Biochemist: A phenylalanine sits in a loop of the target, peptide-methionine (R)-S-oxide reductase, where a helical minibinder is meant to dock.

The target sequence is MKTFRRKILKLLGYSYLSIVLLPYNFLYSSTKKIINPNLSKEQKDIMFNEGTERPYQSALNYEKRKGFFHCANCDAKLFASTSKFDSGTGWPSFTESLPGAFKTKIDYSFGMKRIEYHCSNCGVHHGHVFDDGPGSTGKRFCNNGLCLIFKPES

The starting binder is ALRRFTDRELRRFISDLDMILSYPPNKGSRGRGNKWLRRMYLRIRRYAKRVLRRRKRKARRRRRRA

Predicted complex (target, then binder):
């Protein structure tokens, strides 16, 4: 019974995927690409599958130097160090992005409305923005550290 | 339903819950629904961790008997 159901689902999946995936595969490939060939498996999982890094894993939580945070996939400049703050959450957190850095979508995946943001240049996932931030923006951009590369100003 | 997830999927699920739980319970409208939802998230997180622990114990017992 279970082996037979797996065979039926596999056959239906292949037929459905063949009919539906041709246009989706083309569009999907044209909207999101691995640009950095050196991305780790975990970076790819977070960036391309909307994963979430465990809290307190990234050294970028503790990064205090002046500089900019770039997308780990496409190297687009996304945040200035001047917008970074310690949120106490265990993820690199920012009060605002650089202009045009991100696009957003509404995420209902856990029964709570969240605002997901992704790189406007390459489309990869970065994190969620919340309305509990400090300062005049009131915003907290909660970014997976594996999605960022820090470039210091010398 | 969580029992059907792989260990990797369960760990990702727990990380997503941790990020959701970083949002304070009294933010937004009035906070009452948020407190109930927060308790539900904590219960689900605890259950997912228990599933991972049971799988780890089961794997160790099989290796010791083999």
């Amino acid at each position: 019974m279970k082996t037979f159901r797996r065979k039926i689902l596999k056959l239906l999946g292949y037929s459905y995927l063949s009919i539906v995936l041709l246009p989706y595969n083309f569009l999907y490939s044209s909207t999101k690409k691995i640009i950095n060939p050196n991305l780790s498996k975990e970076q790819k999982d977070i960036m391309f599958n909307e994963g979430t890094e465990r809290p307190y894993q990234s050294a970028l939580n503790y990064e205090k130097r002046k500089g900019f945070f770039h997308c780990a996939n496409c190297d687009a400049k996304l945040f200035a160090s001047t917008s970074k703050f310690d949120s106490g959450t265990g993820w690199p957190s920012f009060t605002e992005s650089l202009p045009g850095a991100f696009k957003t979508k509404i995420d209902y995946s856990f029964g709570m409305k969240r605002i997901e943001y992704h790189c406007s240049n390459c489309g990869v996932h970065h994190g969620h923005v919340f309305d509990d931030g400090p300062g005049s923006t009131g915003k907290r951009f909660c970014n997976n550290g594996l999605c960022l590369i820090f470039k210091p100003e010398s | 339903a969580l029992r059907r997830f792989t260990d990797r999927e369960l760990r990702r699920f727990i990380s997503d819950l941790d990020m959701i739980l970083s949002y304070p319970p009294n933010k937004g409208s009035r906070g009452r629904g948020n407190k109930w939802l927060r308790r539900m998230y904590l219960r689900i997180r605890r259950y997912a961790k228990r599933v991972l622990r049971r799988r780890k114990r089961k794997a160790r017992r099989r290796r010791r008997r083999a």

Structural biologist: All the structures and effects here come from a prediction model, so real binding may differ. That phenylalanine is Phe110. Changes are always in the binder, and the partners I name are on the target.

Biochemist: What happens in the first trial, R8P with F13N?

Structural biologist: In the binder's first helix, Arg8 forms a salt bridge with Asp45, and Phe13 rests against Phe110. The predicted effect is negative, with no reliable docking. Proline may disturb the helix and asparagine gives up aromatic packing, but their effects can't be separated.

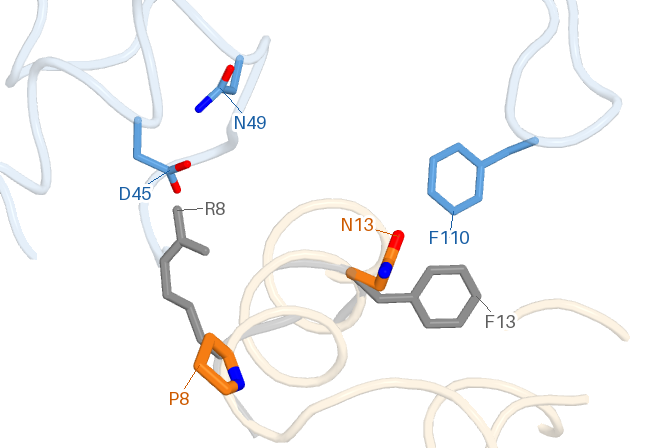
R8P and F13N near the target's Asp45 and Phe110, with old side chains gray, new ones orange and target residues blue. In every panel, a dashed line is a polar contact in that particular model; the description keeps to bonds found in a majority of the models.

Biochemist: What about S15D with L17V?

Structural biologist: Ser15 hydrogen-bonds to the backbone of Thr52, while Leu17 touches Phe110. The pair scores far below the parent sequence and has no dependable placement. Aspartate near Glu53 may be unwelcome, or valine may be too short.

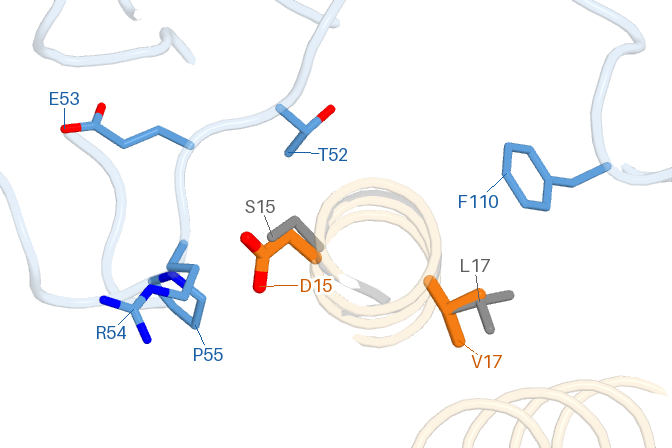
S15D and L17V near the target's Thr52, Glu53 and Phe110.

Biochemist: And S22H?

Structural biologist: Ser22, further along that helix, lies against Thr89. Predicted binding is greatly reduced, and the model can't settle on a complex. A ring may be too bulky here.

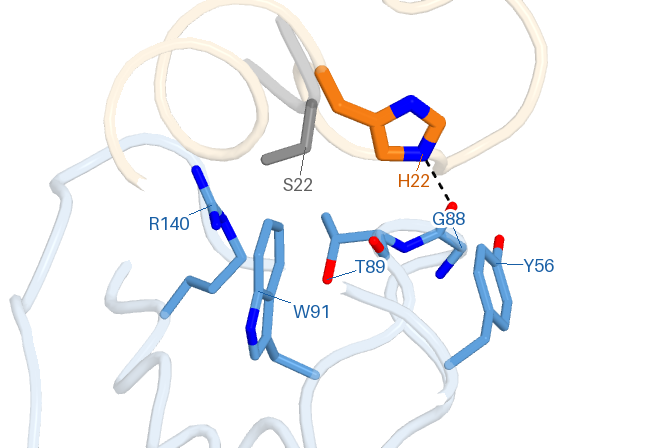
S22H with the target's Thr89, Trp91 and Arg140.

Biochemist: How does D16Y fare?

Structural biologist: Asp16 hydrogen-bonds to Thr52 and touches Phe110. Tyrosine is expected to hurt badly, leaving the docking uncertain. I suspect a short, acidic side chain better suits the space between Thr52 and Arg114.

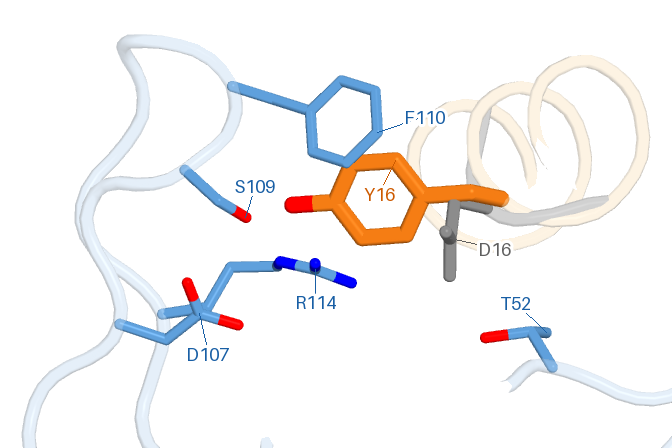
D16Y with the target's Thr52, Phe110 and Arg114.

Biochemist: Suppose S22D comes with Y23W?

Structural biologist: Ser22 meets Thr89, and Tyr23 lies across Met112, Phe130, Asp131 and Asp132, hydrogen-bonding to Asp131. The predicted effect is strongly negative, without a trustworthy pose. Both replacements are larger and tryptophan lacks the hydroxyl, so either could be responsible.

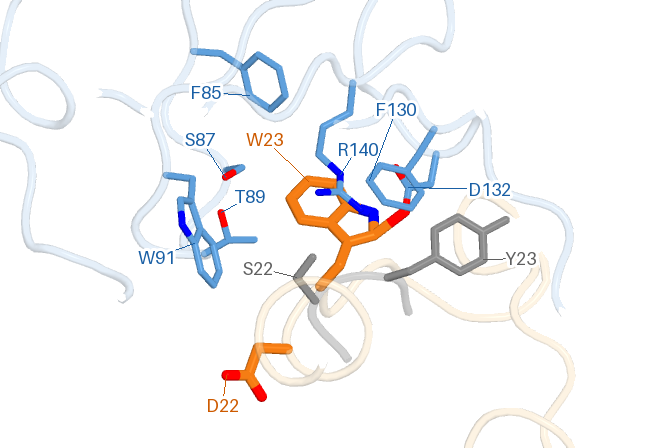
S22D and Y23W near the target's Thr89, Phe130 and Asp132.

Biochemist: What does S15K do?

Structural biologist: It replaces the serine bonded to the Thr52 backbone, and is predicted to impair binding severely. No convincing arrangement emerges. Lysine is probably too long for such a close approach.

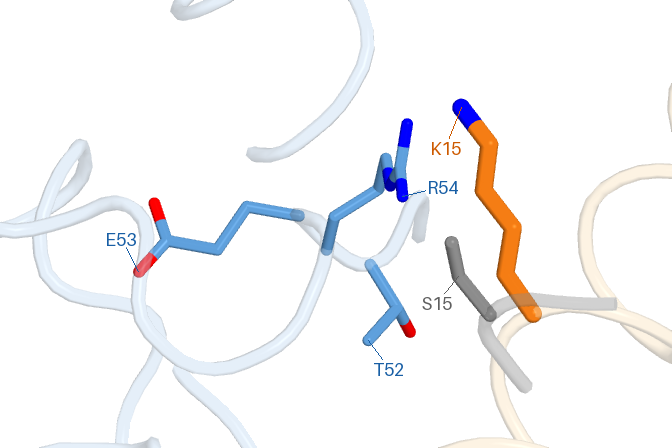
S15K beside the target's Thr52, Glu53 and Arg54.

Biochemist: And P24L?

Structural biologist: Pro24 sits in the loop after the first helix, touching Asp132. Predicted binding is improved, so this becomes the parent sequence. Leucine packs against Met112 instead, plausibly a better hydrophobic match. The binder's Asp16 also gains a salt bridge with Arg114, although a few contacts go, including that of its Lys27 with Asp132.

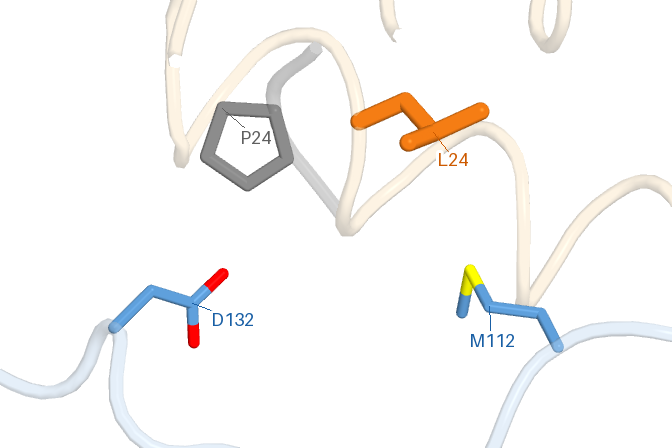
P24L with the target's Met112 and Asp132.

Biochemist: What of S15A with Y41E?

Structural biologist: Ser15 still bonds to the Thr52 backbone, and Tyr41, in the second helix, to that of Phe110. This scores below the parent sequence. Alanine still touches Thr52, while glutamate contacts the target's Tyr16 instead. Both original hydrogen bonds disappear, and either loss might matter.

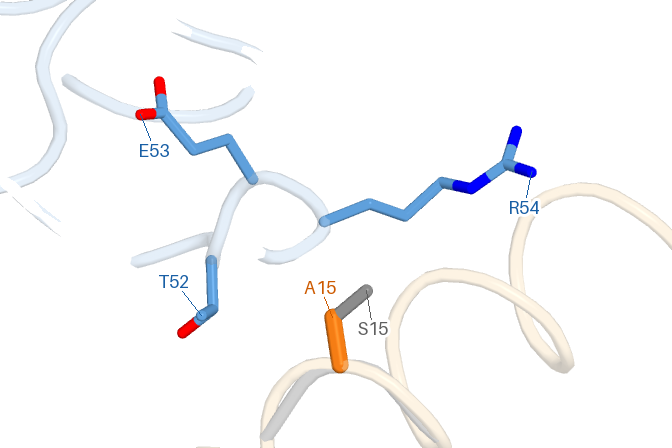
S15A beside the target's Thr52, Glu53 and Arg54.

Biochemist: How about R12H with I20K?

Structural biologist: In the first helix, Arg12 forms a salt bridge with Asp45, and Ile20 touches Phe110, Met112 and Arg114. Together the changes are expected to help, and both join P24L in the parent sequence. Histidine hydrogen-bonds to Glu42 and the Thr52 backbone and packs against Ile46 and Gly51, while the binder's Ser15 loses its backbone bond. Lysine keeps Met112 and Arg114, but puts like charges close together. The histidine's fit is a tempting explanation, but neither change is tested alone.

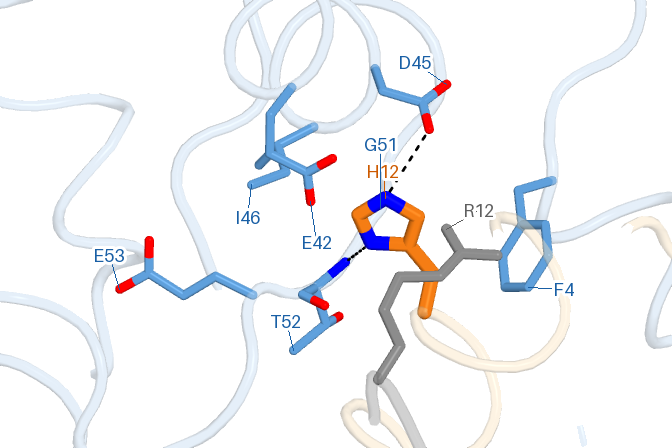
R12H with the target's Glu42, Asp45, Ile46, Gly51 and Thr52.

Biochemist: What follows from Y23Q with Y41F?

Structural biologist: Tyr23 spans Met112, Phe130, Asp131 and Asp132, while Tyr41 now packs against Phe110 and Met112 and bonds to both backbones. Predicted binding is sharply reduced. The binder shifts, glutamine keeps only Met112 and Phe130, and phenylalanine packs without hydrogen bonds. Either substitution could be costly.

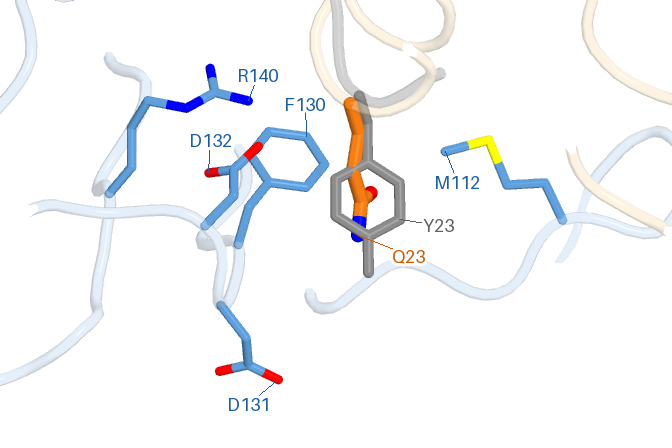
Y23Q with the target's Met112, Phe130, Asp131 and Asp132.

Biochemist: And Y23Q alone?

Structural biologist: That removes the same broad contact and the Asp131 hydrogen bond. It scores far below the parent sequence, with no secure placement. This change could therefore account for the previous result, presumably because glutamine can't replace the flat ring.

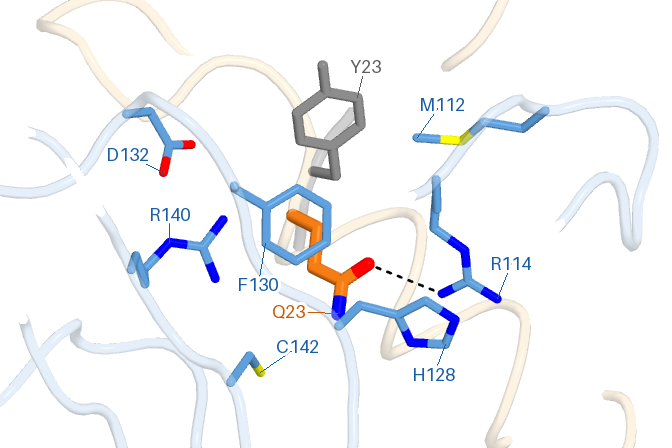
Y23Q near the target's Met112, Phe130 and Asp132.

Biochemist: What about Y41F with K56E?

Structural biologist: Tyr41 bonds to the Phe110 and Met112 backbones, whereas Lys56, also in the second helix, has no lasting partner. Predicted binding is essentially unchanged, and the parent sequence stays. Phenylalanine still packs against both residues, and glutamate makes no stable contact. The hydroxyl seems dispensable, at least in this pairing.

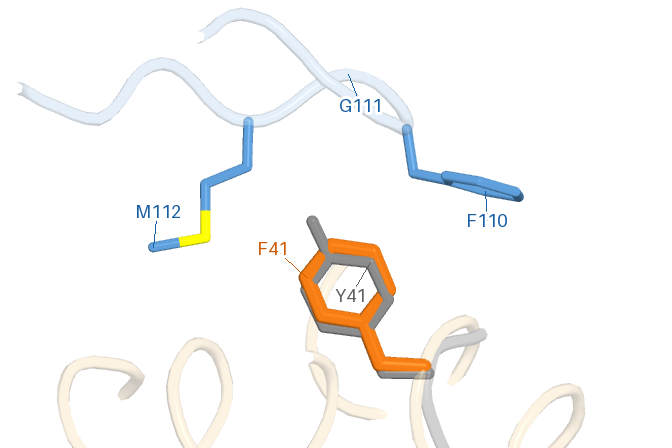
Y41F against the target's Phe110, Gly111 and Met112.

Biochemist: How does S22H do in this background?

Structural biologist: Ser22 now hydrogen-bonds to Arg140 besides touching Thr89. Histidine is predicted to impair binding greatly, and the docking is again unresolved. Seeing this in two backgrounds suggests there is little room here.

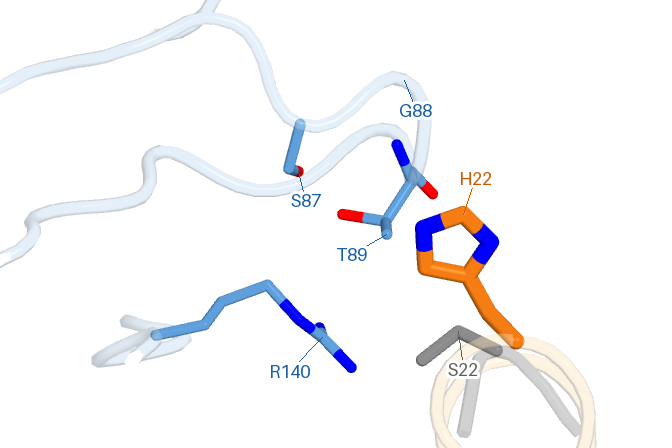
S22H near the target's Thr89 and Arg140.

Biochemist: And S15G?

Structural biologist: Ser15 now simply rests against Thr52. The predicted effect is strongly negative, with no well-defined complex. Glycine removes the side chain and may loosen the helix, so smallness alone seems insufficient.

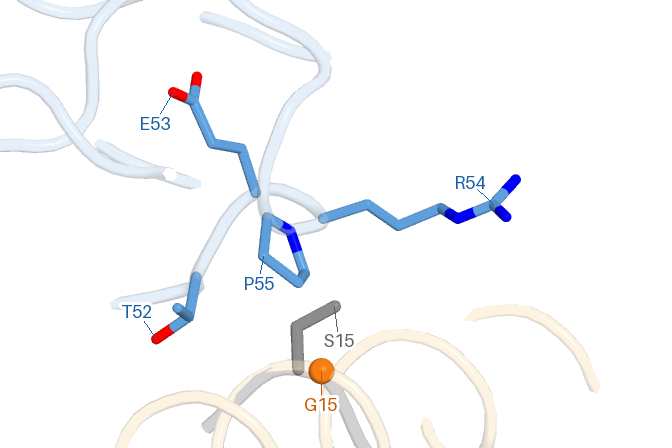
S15G beside the target's Thr52, Glu53 and Pro55.

Biochemist: What happens when R8L accompanies Y23Q?

Structural biologist: Arg8 pairs with Asp45, and Tyr23 covers the patch around Phe130. The combination is expected to hurt greatly and yields no reliable pose. Y23Q does that alone, so we learn little about the leucine.

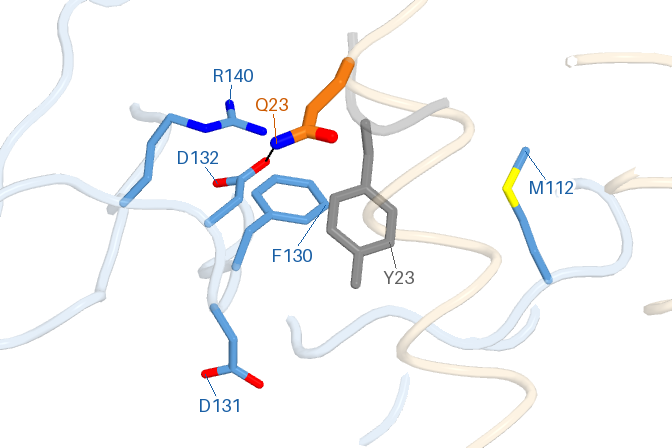
Y23Q among the target's Met112, Phe130, Asp131 and Asp132.

Biochemist: And R8L with H12S?

Structural biologist: Arg8 has its Asp45 salt bridge, and His12 touches Glu42, Ile46, Gly51 and Thr52. Predicted binding is about the same, and neither change is kept. Leucine still touches Asp45, and serine retains only the Thr52 backbone bond. Apparently the salt bridge and the histidine's other contacts can be spared.

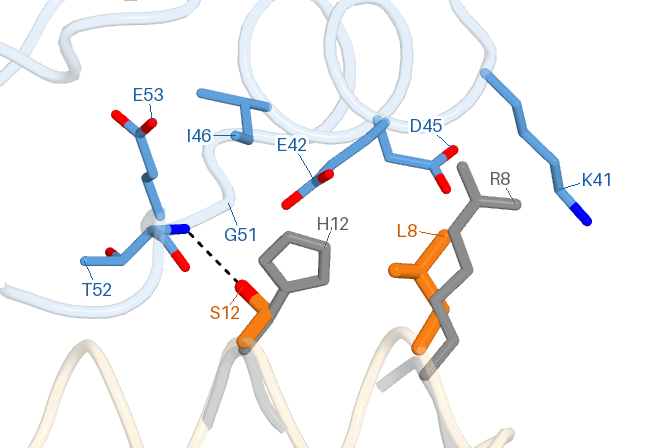
R8L and H12S near the target's Glu42, Asp45 and Thr52.

Biochemist: What does S15E do?

Structural biologist: It replaces the serine against Thr52, and scores far below the parent sequence, without a credible docking. Since lysine also does badly, size seems a likelier cause than the sign of the charge.

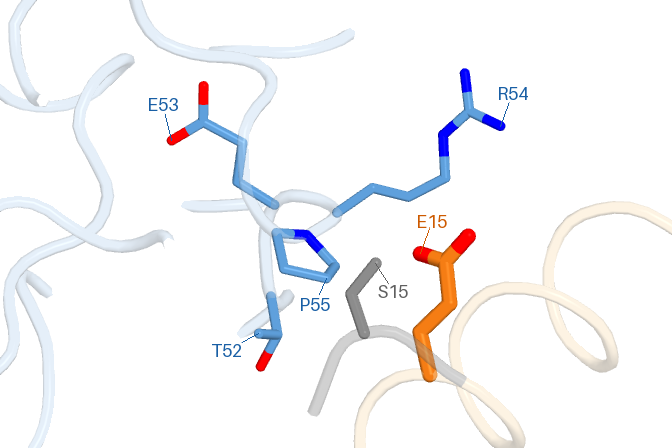
S15E beside the target's Thr52, Glu53 and Arg54.

Biochemist: Which design comes out best overall?

Structural biologist: The one carrying R12H, I20K and P24L. It scores far above the start, and its interface is predicted with confidence.

Its sequence is ALRRFTDRELRHFISDLDMKLSYLPNKGSRGRGNKWLRRMYLRIRRYAKRVLRRRKRKARRRRRRA

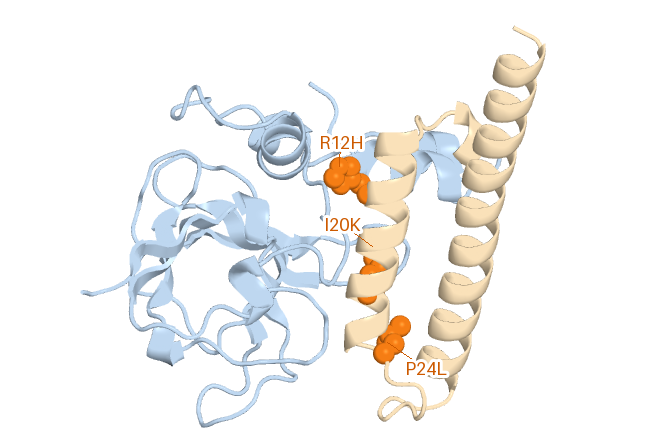
The whole final complex, with the target pale blue, the binder pale orange and the changed side chains as orange spheres.

Biochemist: So what does this target want from a binder?

Structural biologist: The predictions favor a helix with serines at binder positions 15 and 22, against Thr52 and Thr89. They also favor the binder's Asp16 between Thr52 and Arg114, its Tyr23 across Met112, Phe130 and Asp131, and its Leu24 on Met112.

The binder's Phe13, Leu17, Ile44 and an aromatic ring at 41 gather around Phe110, while its Met19 meets Trp91, His128, Phe130 and Cys142, though none of these is tested alone. Its His12 and Lys20 are favored as a pair, and positions 8 and 12 seem flexible when 12 can still bond to the Thr52 backbone.

The predictions argue against long charged side chains or glycine at 15, bulky rings at 16 or 22, and giving up the tyrosine at 23.